# An antibody against acetylornithine aminotransferase

The target is acetylornithine aminotransferase from Gammaproteobacteria: MVDHVSAADVLDGVKEREQLFRAELERINAQYPIFKEVRGKGLLIGAELVDEWKGRARDVLVAAGDEGLMVLVAGANVVRFTPSLVITPQDIKEGFARLEAAVAKLYNA

The starting binder is an antibody Fv: VH: QVQLQQSGPRLVRPSQTLSLTCAISGDSVSNVSYWWSWIRQSPSRGLEWLGRTRVVYYTYDDYAVSVKSRITVNPDTSRNQFTLQLNSVTPEDTALYYCARVLSTSFAGGYVLDYWGQGTLVTVSS VL: QSALTQPASVSGSPGQSITISCTGTSSDIGRFNGVSWYQQHPDKAPKVLLYEVSKRPSGVSSRFSGSKSGNTASLTISGLQAEDQADYHCSSYVPKIGFVFGGGTKLTVL

Computed backbone of the complex, before any changes:
């Protein structure tokens, strides 16, 4: 059965998902401190790399791809995420588990 | 106005579990803007951060390495409080325990403990 | 696992300015700007004075100011008053480690 979804429900869900995205990036960064700032609105989120990792956004893109996660880059220093407006919390957790695995390999190499 | 009110036993025997509660008024333990933290203070160690919890759809925990194997910090949304459980205590765990709210002021490490509870002196002794 | 180093005590007279140092390493204060300062009167909980090196929460006097140079953060109290007599703690948040505190500085107002 298809659940009823209103425009207000979609907007509230986007805010909740944005908060979860930011929390997951914060969790990864607490273990592997490669990001210095998270910017964006809603689910159009960019994570800027620390100066020590300047120029390495494409390395993150490649490593994430090897883990089965597609991310984007915005210039040399920003990893960008553009998920579906209806991405679930479970999808977010799985995606960030894959990102964490990618970051761990890069950080420890 | 945010207030943090602590409760819990003041004497715990070695090898037992220290349990403290921090009740929150004027805010919610599930407010995504804040972490909720435990800190302790002793003459020999000064202020020592123990761990924190945050509710953002899921529960997130972050614990100090020195106690990571023994600590749990749990939010309780129904009672609007959070708890400290510290297992297998020894006399070295004797300290004045504080709960505090953590405000995030920037992504990469901009955290500050902006409201503190009143403190609970816990003695670990036979 | 480095503790932050503060002088054990400092003293000053009313109206003077005093500075309390908080020295860490290139892995904490030298790298990150998550430095906070807390004031603690006897038998009271700490109260935040500064965060992110130099920012004051609402309600904290502009007599309290902060700075950082290299691995050392500094708290400056201008126009020293009797009620400033307290313990002062610095703190730095360090990824992987969490909050790290200095040993505290006892300020005596003579």
């Amino acid at each position: 059965m298809v659940d009823h979804v209103s425009a207000a429900d979609v907007l509230d869900g986007v805010k909740e998902r944005e908060q979860l995205f930011r929390a997951e990036l914060e969790r990864i960064n607490a273990q592997y401190p490669i990001f210095k700032e998270v910017r964006g609105k809603g689910l159009l989120i960019g994570a800027e790399l620390v100066d020590e990792w300047k120029g390495r956004a494409r390395d993150v893109l490649v490593a994430a791809g090897d883990e089965g996660l597609m991310v984007l880059v915005a210039g040399a220093n920003v990893v960008r995420f553009t998920p579906s407006l209806v991405i679930t919390p479970q999808d977010i957790k799985e995606g960030f588990a894959r990102l964490e695995a990618a970051v761990a390999k890069l950080y420890n190499a | 106005q945010v207030q943090l009110q602590q409760s819990g036993p003041r004497l715990v025997r070695p090898s037992q579990t220290l349990s403290l509660t921090c009740a929150i008024s004027g805010d919610s333990v599930s407010n995504v803007s804040y972490w909720w933290s435990w800190i302790r203070q002793s003459p020999s160690r000064g202020l020592e951060w123990l761990g924190r919890t945050r509710v953002v759809y899921y529960t997130y925990d972050d614990y100090a390495v020195s106690v990571k194997s023994r600590i749990t910090v749990n939010p309780d949304t129904s009672r609007n409080q959070f708890t400290l459980q510290l297992n297998s205590v020894t006399p070295e765990d004797t300290a004045l325990y504080y709960c505090a709210r953590v405000l995030s002021t920037s992504f990469a490490g901009g955290y500050v403990l902006d409201y503190w509870g009143q403190g609970t002196l816990v003695t670990v002794s036979s | 696992q480095s503790a932050l180093t503060q002088p054990a005590s400092v003293s000053g007279s009313p109206g003077q300015s005093i500075t309390i140092s908080c020295t860490g390493t290139s892995s904490d204060i030298g790298r990150f700007n998550g430095v906070s300062w807390y004031q603690q009167h006897p038998d009271k909980a700490p109260k935040v004075l500064l965060y992110e090196v130099s920012k004051r929460p609402s309600g904290v006097s502009s007599r309290f100011s902060g700075s950082k140079s290299g691995n050392t953060a500094s708290l400056t109290i201008s126009g020293l008053q009797a009620e400033d007599q307290a313990d002062y703690h610095c703190s730095s948040y360090v990824p992987k480690i969490g909050f790290v505190f200095g040993g505290g500085t006892k300020l005596t107002v003579l």

The site centers on a target helix running through Glu16, Gln19, Leu20, Ala23, Glu24, Glu26 and Ala30. It is flanked by the target's Pro33 to Val38 stretch and a helix carrying Pro89 and Lys93. Numbering is sequential along each chain shown, rather than following an antibody scheme.

Every structure and outcome here is computed, not measured. Each design is compared with the working design, meaning the best so far.

## Heavy-chain CDR2 and the central helix

Problem: Would ordering heavy-chain p.Val32Thr, p.Arg54Gly and p.Tyr58Met give me a better binder than I have now?

Solution: No, a far worse one is predicted. Originally, heavy-chain Val32 touches target Gln19, Arg54 forms a salt bridge with target Glu26, and Tyr58 lies against target Leu20, Pro89 and Lys93. The variant has no reliable placement. Glycine cannot keep the salt bridge, a plausible but unisolated cause.

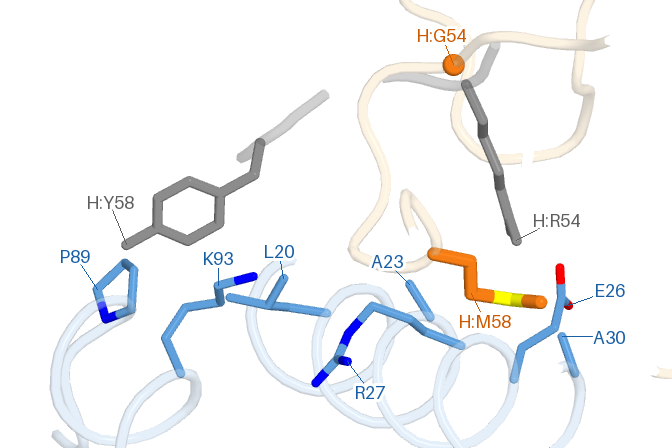
Heavy-chain p.Tyr58Met and p.Arg54Gly overlaid on the earlier pose near target Leu20 and Glu26, with old side chains gray, new ones orange and target residues blue. These views use one predicted model apiece and draw its polar contacts as dashes; the text counts only contacts that most of the models share.

Problem: Does pairing heavy-chain p.Arg54Lys with p.Tyr58Leu help or hurt?

Solution: Neither, by prediction, so the starting design stays. Lysine keeps the salt bridge to target Glu26, and leucine still meets target Leu20 and Lys93, though not Pro89. Preserving positive charge and hydrophobic contact seems sufficient here.

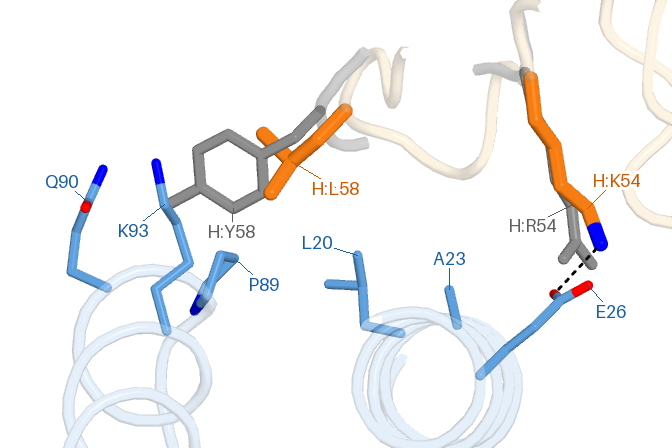
Heavy-chain p.Tyr58Leu and p.Arg54Lys near target Leu20, Glu26 and Lys93.

Problem: Would heavy-chain p.Trp35Tyr, p.Val56Ala and p.Tyr60Arg hurt how this binder sticks to the target?

Solution: Yes, they are predicted to hurt badly, leaving no dependable pose. The original tryptophan hydrogen-bonds to target Glu26, the valine touches target Gln19 and Ala23, and the tyrosine spans target Leu20, Ala23, Glu24 and Arg27. Any of these three footholds could account for the loss.

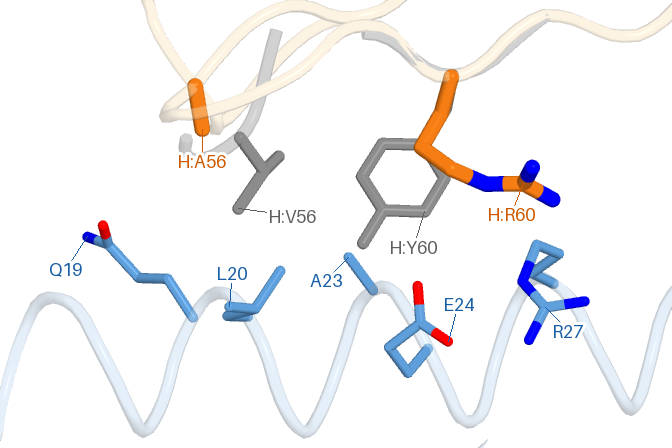
Heavy-chain p.Tyr60Arg and p.Val56Ala overlaid on the earlier pose near target Gln19, Ala23 and Arg27.

## Heavy-chain CDR3 and its neighboring loops

Problem: Would ordering heavy-chain p.Tyr60Phe, p.Ser104Leu and p.Ala108Arg give me a better binder?

Solution: Yes, a better binder is predicted, and all three changes enter the working design. Phenylalanine keeps the ring's packing but gives up a hydrogen bond to target Glu24, which heavy-chain Tyr58 now supplies. Leucine rests against target Glu26, where serine had no steady contact. Arginine retains alanine's contact with target Lys36, reaches Val50 and forms a salt bridge with Glu52. The longer side chains probably help, though credit cannot be divided.

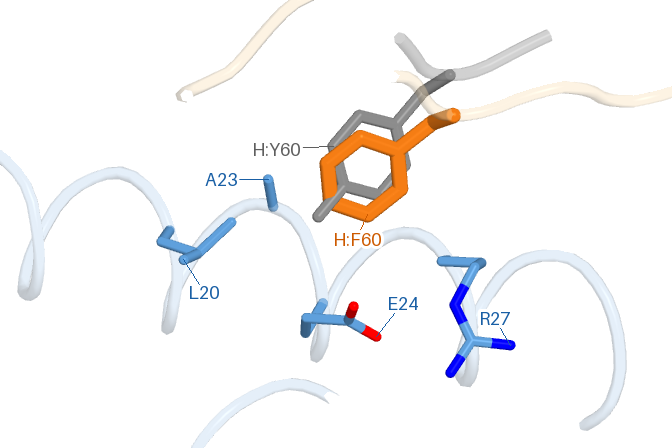
Heavy-chain p.Tyr60Phe near target Leu20, Ala23, Glu24 and Arg27.

Problem: Do heavy-chain p.Tyr58Arg and p.Phe60Ile with light-chain p.Pro95Leu help or hurt?

Solution: They hurt severely in the prediction, and no trustworthy complex emerges. Two aromatic rings that cover target Leu20 and Glu24 disappear, along with a proline against target Pro33. A charged chain and a short branched one may replace those broad surfaces poorly.

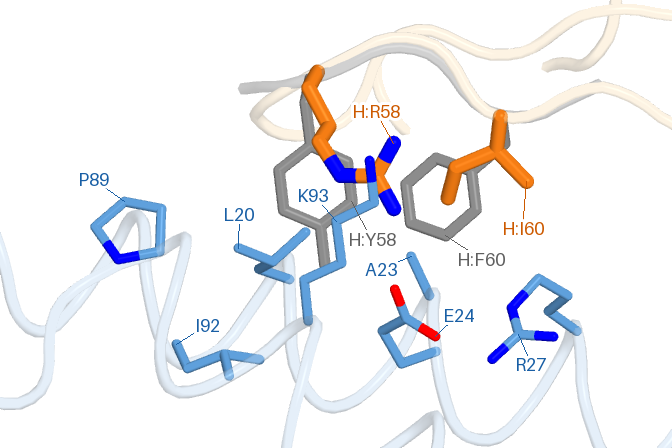
Heavy-chain p.Tyr58Arg and p.Phe60Ile overlaid on the earlier pose near target Leu20, Glu24 and Lys93.

Problem: Would heavy-chain p.Arg54Ile, p.Tyr57Ile and p.Tyr58His hurt binding?

Solution: Yes, a large loss is predicted, with the new contacts uncertain. Isoleucine cannot reproduce arginine's salt bridge to target Glu26, and both tyrosines touching target Pro89 are replaced. Lost charge and lost packing may each contribute.

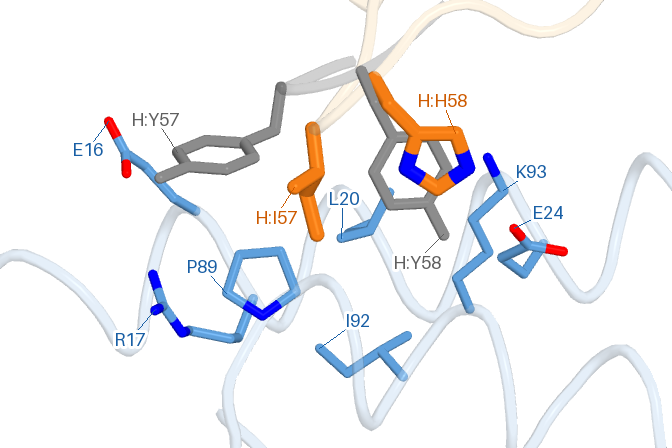
Heavy-chain p.Tyr57Ile and p.Tyr58His overlaid on the earlier pose near target Glu16, Leu20 and Pro89.

Problem: Would ordering heavy-chain p.Val56Trp and p.Phe107Asn with light-chain p.Tyr93Glu improve my binder?

Solution: No, it is predicted to be far worse and cannot be placed reliably. The original phenylalanine nestles among target Leu25, Glu26, Asn29, Phe35, Lys36 and Val38, a partly hydrophobic patch that small, polar asparagine probably suits poorly. The other changes also alter residues touching the central helix, so blame remains open.

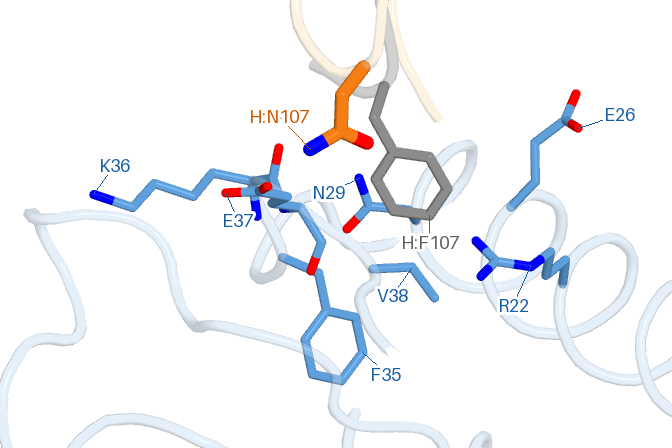
Heavy-chain p.Phe107Asn overlaid on the earlier pose near target Asn29, Phe35 and Val38.

Problem: Do heavy-chain p.Tyr57Arg, p.Phe60Leu and p.Phe107Tyr help or hurt?

Solution: They hurt predicted binding greatly. Arginine gains a salt bridge to target Glu16 but loses Pro89. Leucine retains only target Ala23, and the new tyrosine hydrogen-bonds to target Glu26 while leaving Leu25, Phe35 and Lys36. Heavy-chain Trp35 and Tyr111 lose their own bonds to that glutamate. The new polar contacts apparently cannot compensate.

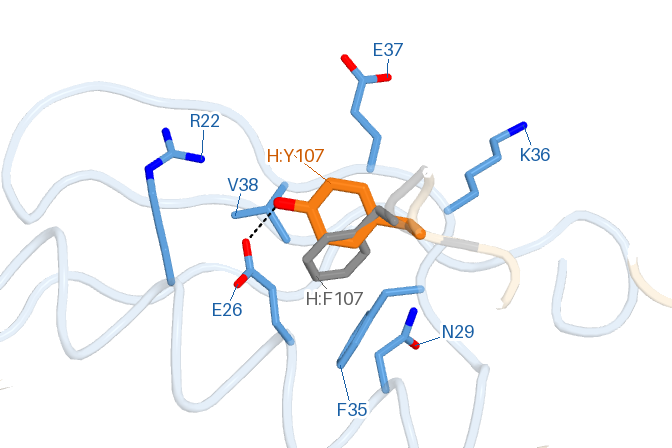
Heavy-chain p.Phe107Tyr near target Glu26, Phe35 and Val38.

Problem: Would heavy-chain p.Tyr58Val with light-chain p.Pro95Val hurt how this binder sticks?

Solution: Yes, it is predicted to hurt a great deal, with no credible pose. Valine may be too short to span target Leu20 and Lys93 as tyrosine and leucine do. Replacing the proline against target Pro33 could matter just as much.

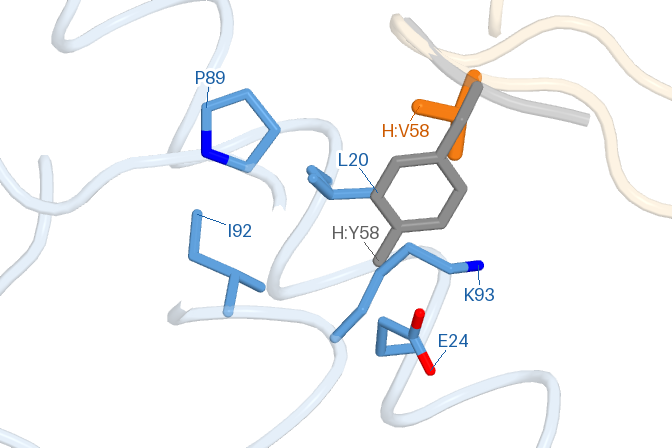
Heavy-chain p.Tyr58Val near target Leu20, Pro89 and Lys93.

Problem: Would ordering heavy-chain p.Val56Ala and p.Leu104Ser give me a better binder?

Solution: No, a much worse one is expected. Valine sits against target Gln19, Leu20 and Ala23, whereas alanine only grazes the last two. Serine scarcely reaches target Glu26, the pose shifts, and heavy-chain Trp35 loses its hydrogen bond there. The missing bulk may normally steady the antibody on the helix.

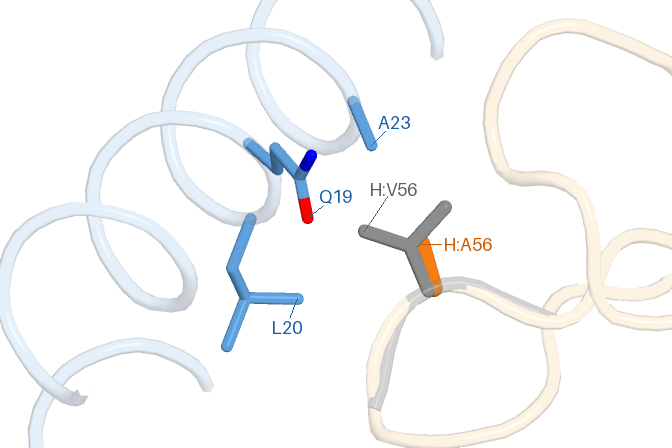
Heavy-chain p.Val56Ala near target Gln19, Leu20 and Ala23.

Problem: Do heavy-chain p.Trp35Arg and p.Arg108Phe with light-chain p.Pro95Phe help or hurt?

Solution: They are predicted to hurt heavily, leaving the pose unresolved. The changes remove a tryptophan bonded to target Glu26, an arginine paired with target Glu52 and a compact proline against target Pro33. Their effects cannot be separated.

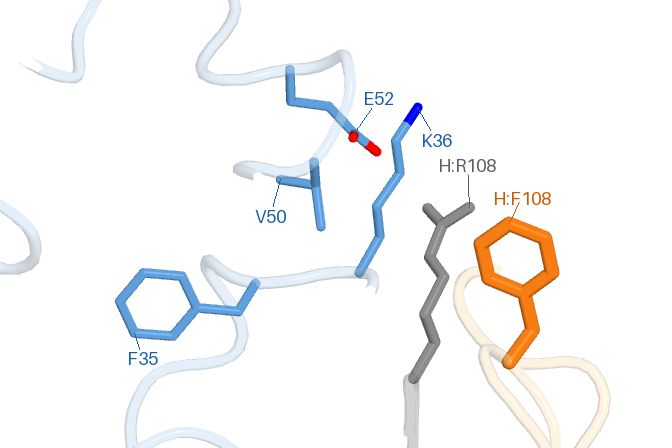
Heavy-chain p.Arg108Phe overlaid on the earlier pose near target Lys36, Val50 and Glu52.

Problem: Would heavy-chain p.Phe60Tyr, p.Leu104Ser and p.Gly109Ser hurt binding?

Solution: Yes, they are predicted to hurt. The restored tyrosine regains its hydrogen bond to target Glu24 as heavy-chain Tyr58 loses its own. Heavy-chain Ser104 makes only faint contact with target Glu26, and Ser109 merely brushes target Asn29 and Pro33. Losing the leucine again accompanies a decline, suggesting that its packing matters.

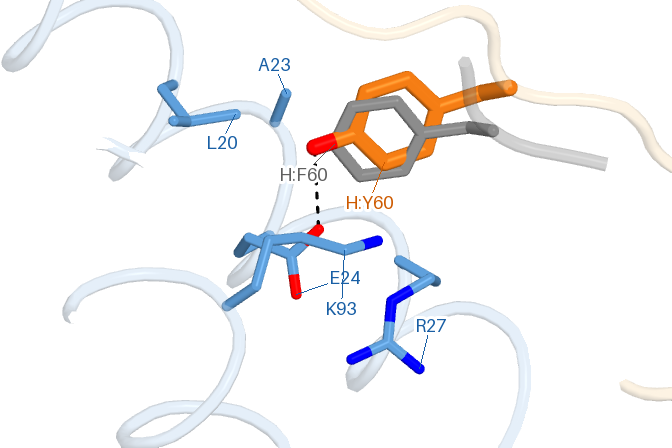
Heavy-chain p.Phe60Tyr near target Leu20, Glu24 and Arg27.

## The two ends of the central helix

Problem: Would ordering heavy-chain p.Ser33Tyr and p.Val56Tyr give me a better binder?

Solution: Yes, the prediction is a better binder, and both changes join the working design. Heavy-chain Tyr33 hydrogen-bonds to target Gln19, where serine had no lasting contact. Heavy-chain Tyr56 bonds to it too, keeps target Leu20 and trades Ala23 for Glu16. Heavy-chain Tyr57 also gains a hydrogen bond to target Glu16. Long rings with polar tips seem to suit this mixed surface.

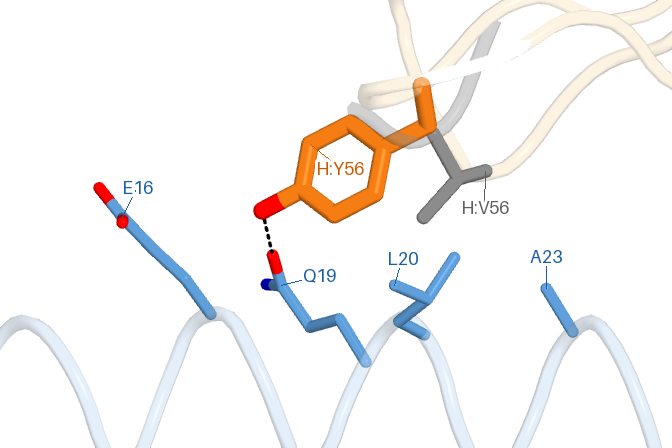
Heavy-chain p.Val56Tyr near target Glu16, Gln19 and Leu20.

Problem: Does heavy-chain p.Arg54Gln with light-chain p.Lys96Ser help or hurt?

Solution: It hurts predicted binding sharply. Arginine bonds to the backbone of target Ala23 and pairs with Glu26, while neutral glutamine hardly reaches either. Serine loses lysine's contacts with target Tyr32 and Asn108, though it gains a backbone bond to Ala30. The lost salt bridge is again a suspect, but never the only change.

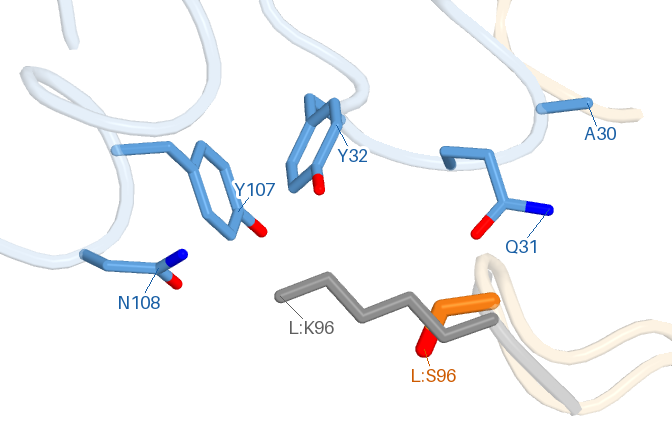
Light-chain p.Lys96Ser near target Ala30, Gln31, Tyr32 and Asn108.

Problem: Would heavy-chain p.Val32Pro and p.Gly109Pro hurt how this binder sticks?

Solution: No, no real effect is predicted, and the working design stays. Heavy-chain Pro32 loosens valine's contact with target Gln19, while Pro109 skims target Asn29, Ala30 and Pro33. Heavy-chain Arg108 loses its salt bridge to target Glu52, so that pairing may be dispensable.

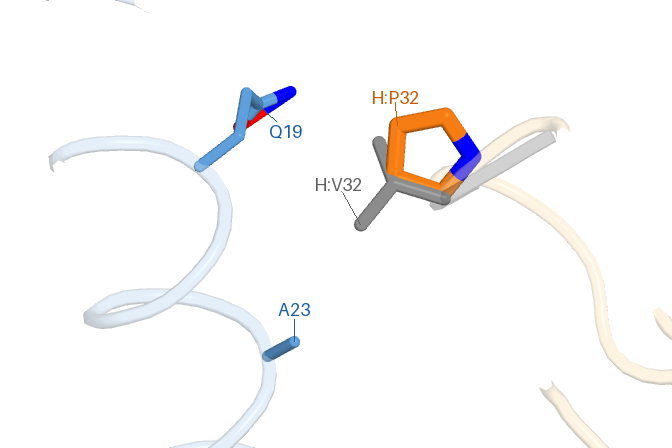
Heavy-chain p.Val32Pro near target Gln19 and Ala23.

## The light-chain edge

Problem: Would ordering heavy-chain p.Arg52His with light-chain p.Arg31Lys improve my binder?

Solution: No, a worse binder is predicted. Histidine loses a glancing contact with target Ala30, and lysine loses one with target Pro33. Elsewhere, heavy-chain Phe107 leaves target Phe35 and heavy-chain Arg108 leaves target Val50. The direct contacts are too slight to explain the result well.

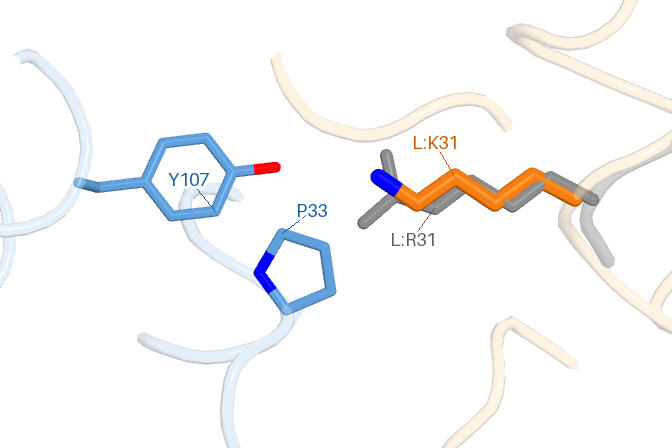
Light-chain p.Arg31Lys near target Pro33 and Tyr107.

Problem: Does heavy-chain p.Val32Pro with light-chain p.Phe32Tyr and p.Tyr93Phe help or hurt?

Solution: It hurts, according to the prediction. Light-chain Tyr32 has less hold on target Pro33 than phenylalanine did, and both light-chain Phe93 and heavy-chain Tyr111 come away from target Ala30. The proline again only brushes target Gln19, but its earlier appearance in a neutral pair points tentatively to the light-chain changes.

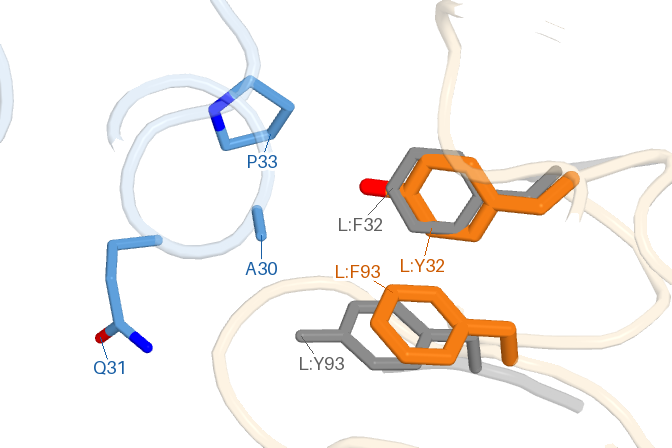
Light-chain p.Tyr93Phe and p.Phe32Tyr near target Ala30, Gln31 and Pro33.

## What this target wants

The best design overall carries heavy-chain p.Ser33Tyr, p.Val56Tyr, p.Tyr60Phe, p.Ser104Leu and p.Ala108Arg. It has a confidently modelled interface and is predicted to be far better than the start.

Its sequence is: VH: QVQLQQSGPRLVRPSQTLSLTCAISGDSVSNVYYWWSWIRQSPSRGLEWLGRTRVYYYTFDDYAVSVKSRITVNPDTSRNQFTLQLNSVTPEDTALYYCARVLLTSFRGGYVLDYWGQGTLVTVSS VL: QSALTQPASVSGSPGQSITISCTGTSSDIGRFNGVSWYQQHPDKAPKVLLYEVSKRPSGVSSRFSGSKSGNTASLTISGLQAEDQADYHCSSYVPKIGFVFGGGTKLTVL

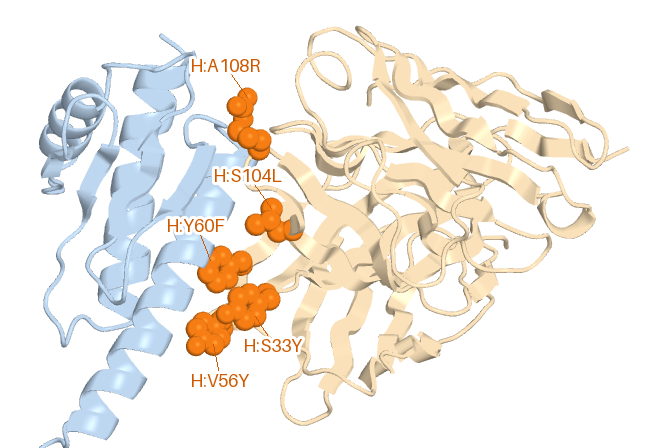
The final complex, with the target pale blue, the binder pale orange and side chains that differ from the start as orange spheres.

The predictions favor aromatic coverage of the central helix: heavy-chain tyrosines at 33, 56 and 57 around target Glu16 and Gln19, and heavy-chain Tyr58 and Phe60 over target Leu20 and Glu24. Leucine appears tolerable at heavy-chain 58.

They also favor surrounding target Glu26 with a positive charge at heavy-chain 54, hydrogen-bond donors at heavy-chain Trp35 and Tyr111, and hydrophobic bulk at heavy-chain 104. Beyond the helix, heavy-chain Phe107 suits the patch at target Phe35 and Val38, while heavy-chain Arg108 extends toward target Glu52. Light-chain Phe32, Tyr93, Pro95 and Lys96 hold the target's Ala30 to Pro33 edge.

Because every change comes in a group, single-position lessons remain inferences. Still, the predictions argue against neutralizing heavy-chain 54, shrinking heavy-chain 56 or 104, removing the ring at heavy-chain 60, or replacing heavy-chain Phe107 or light-chain Pro95.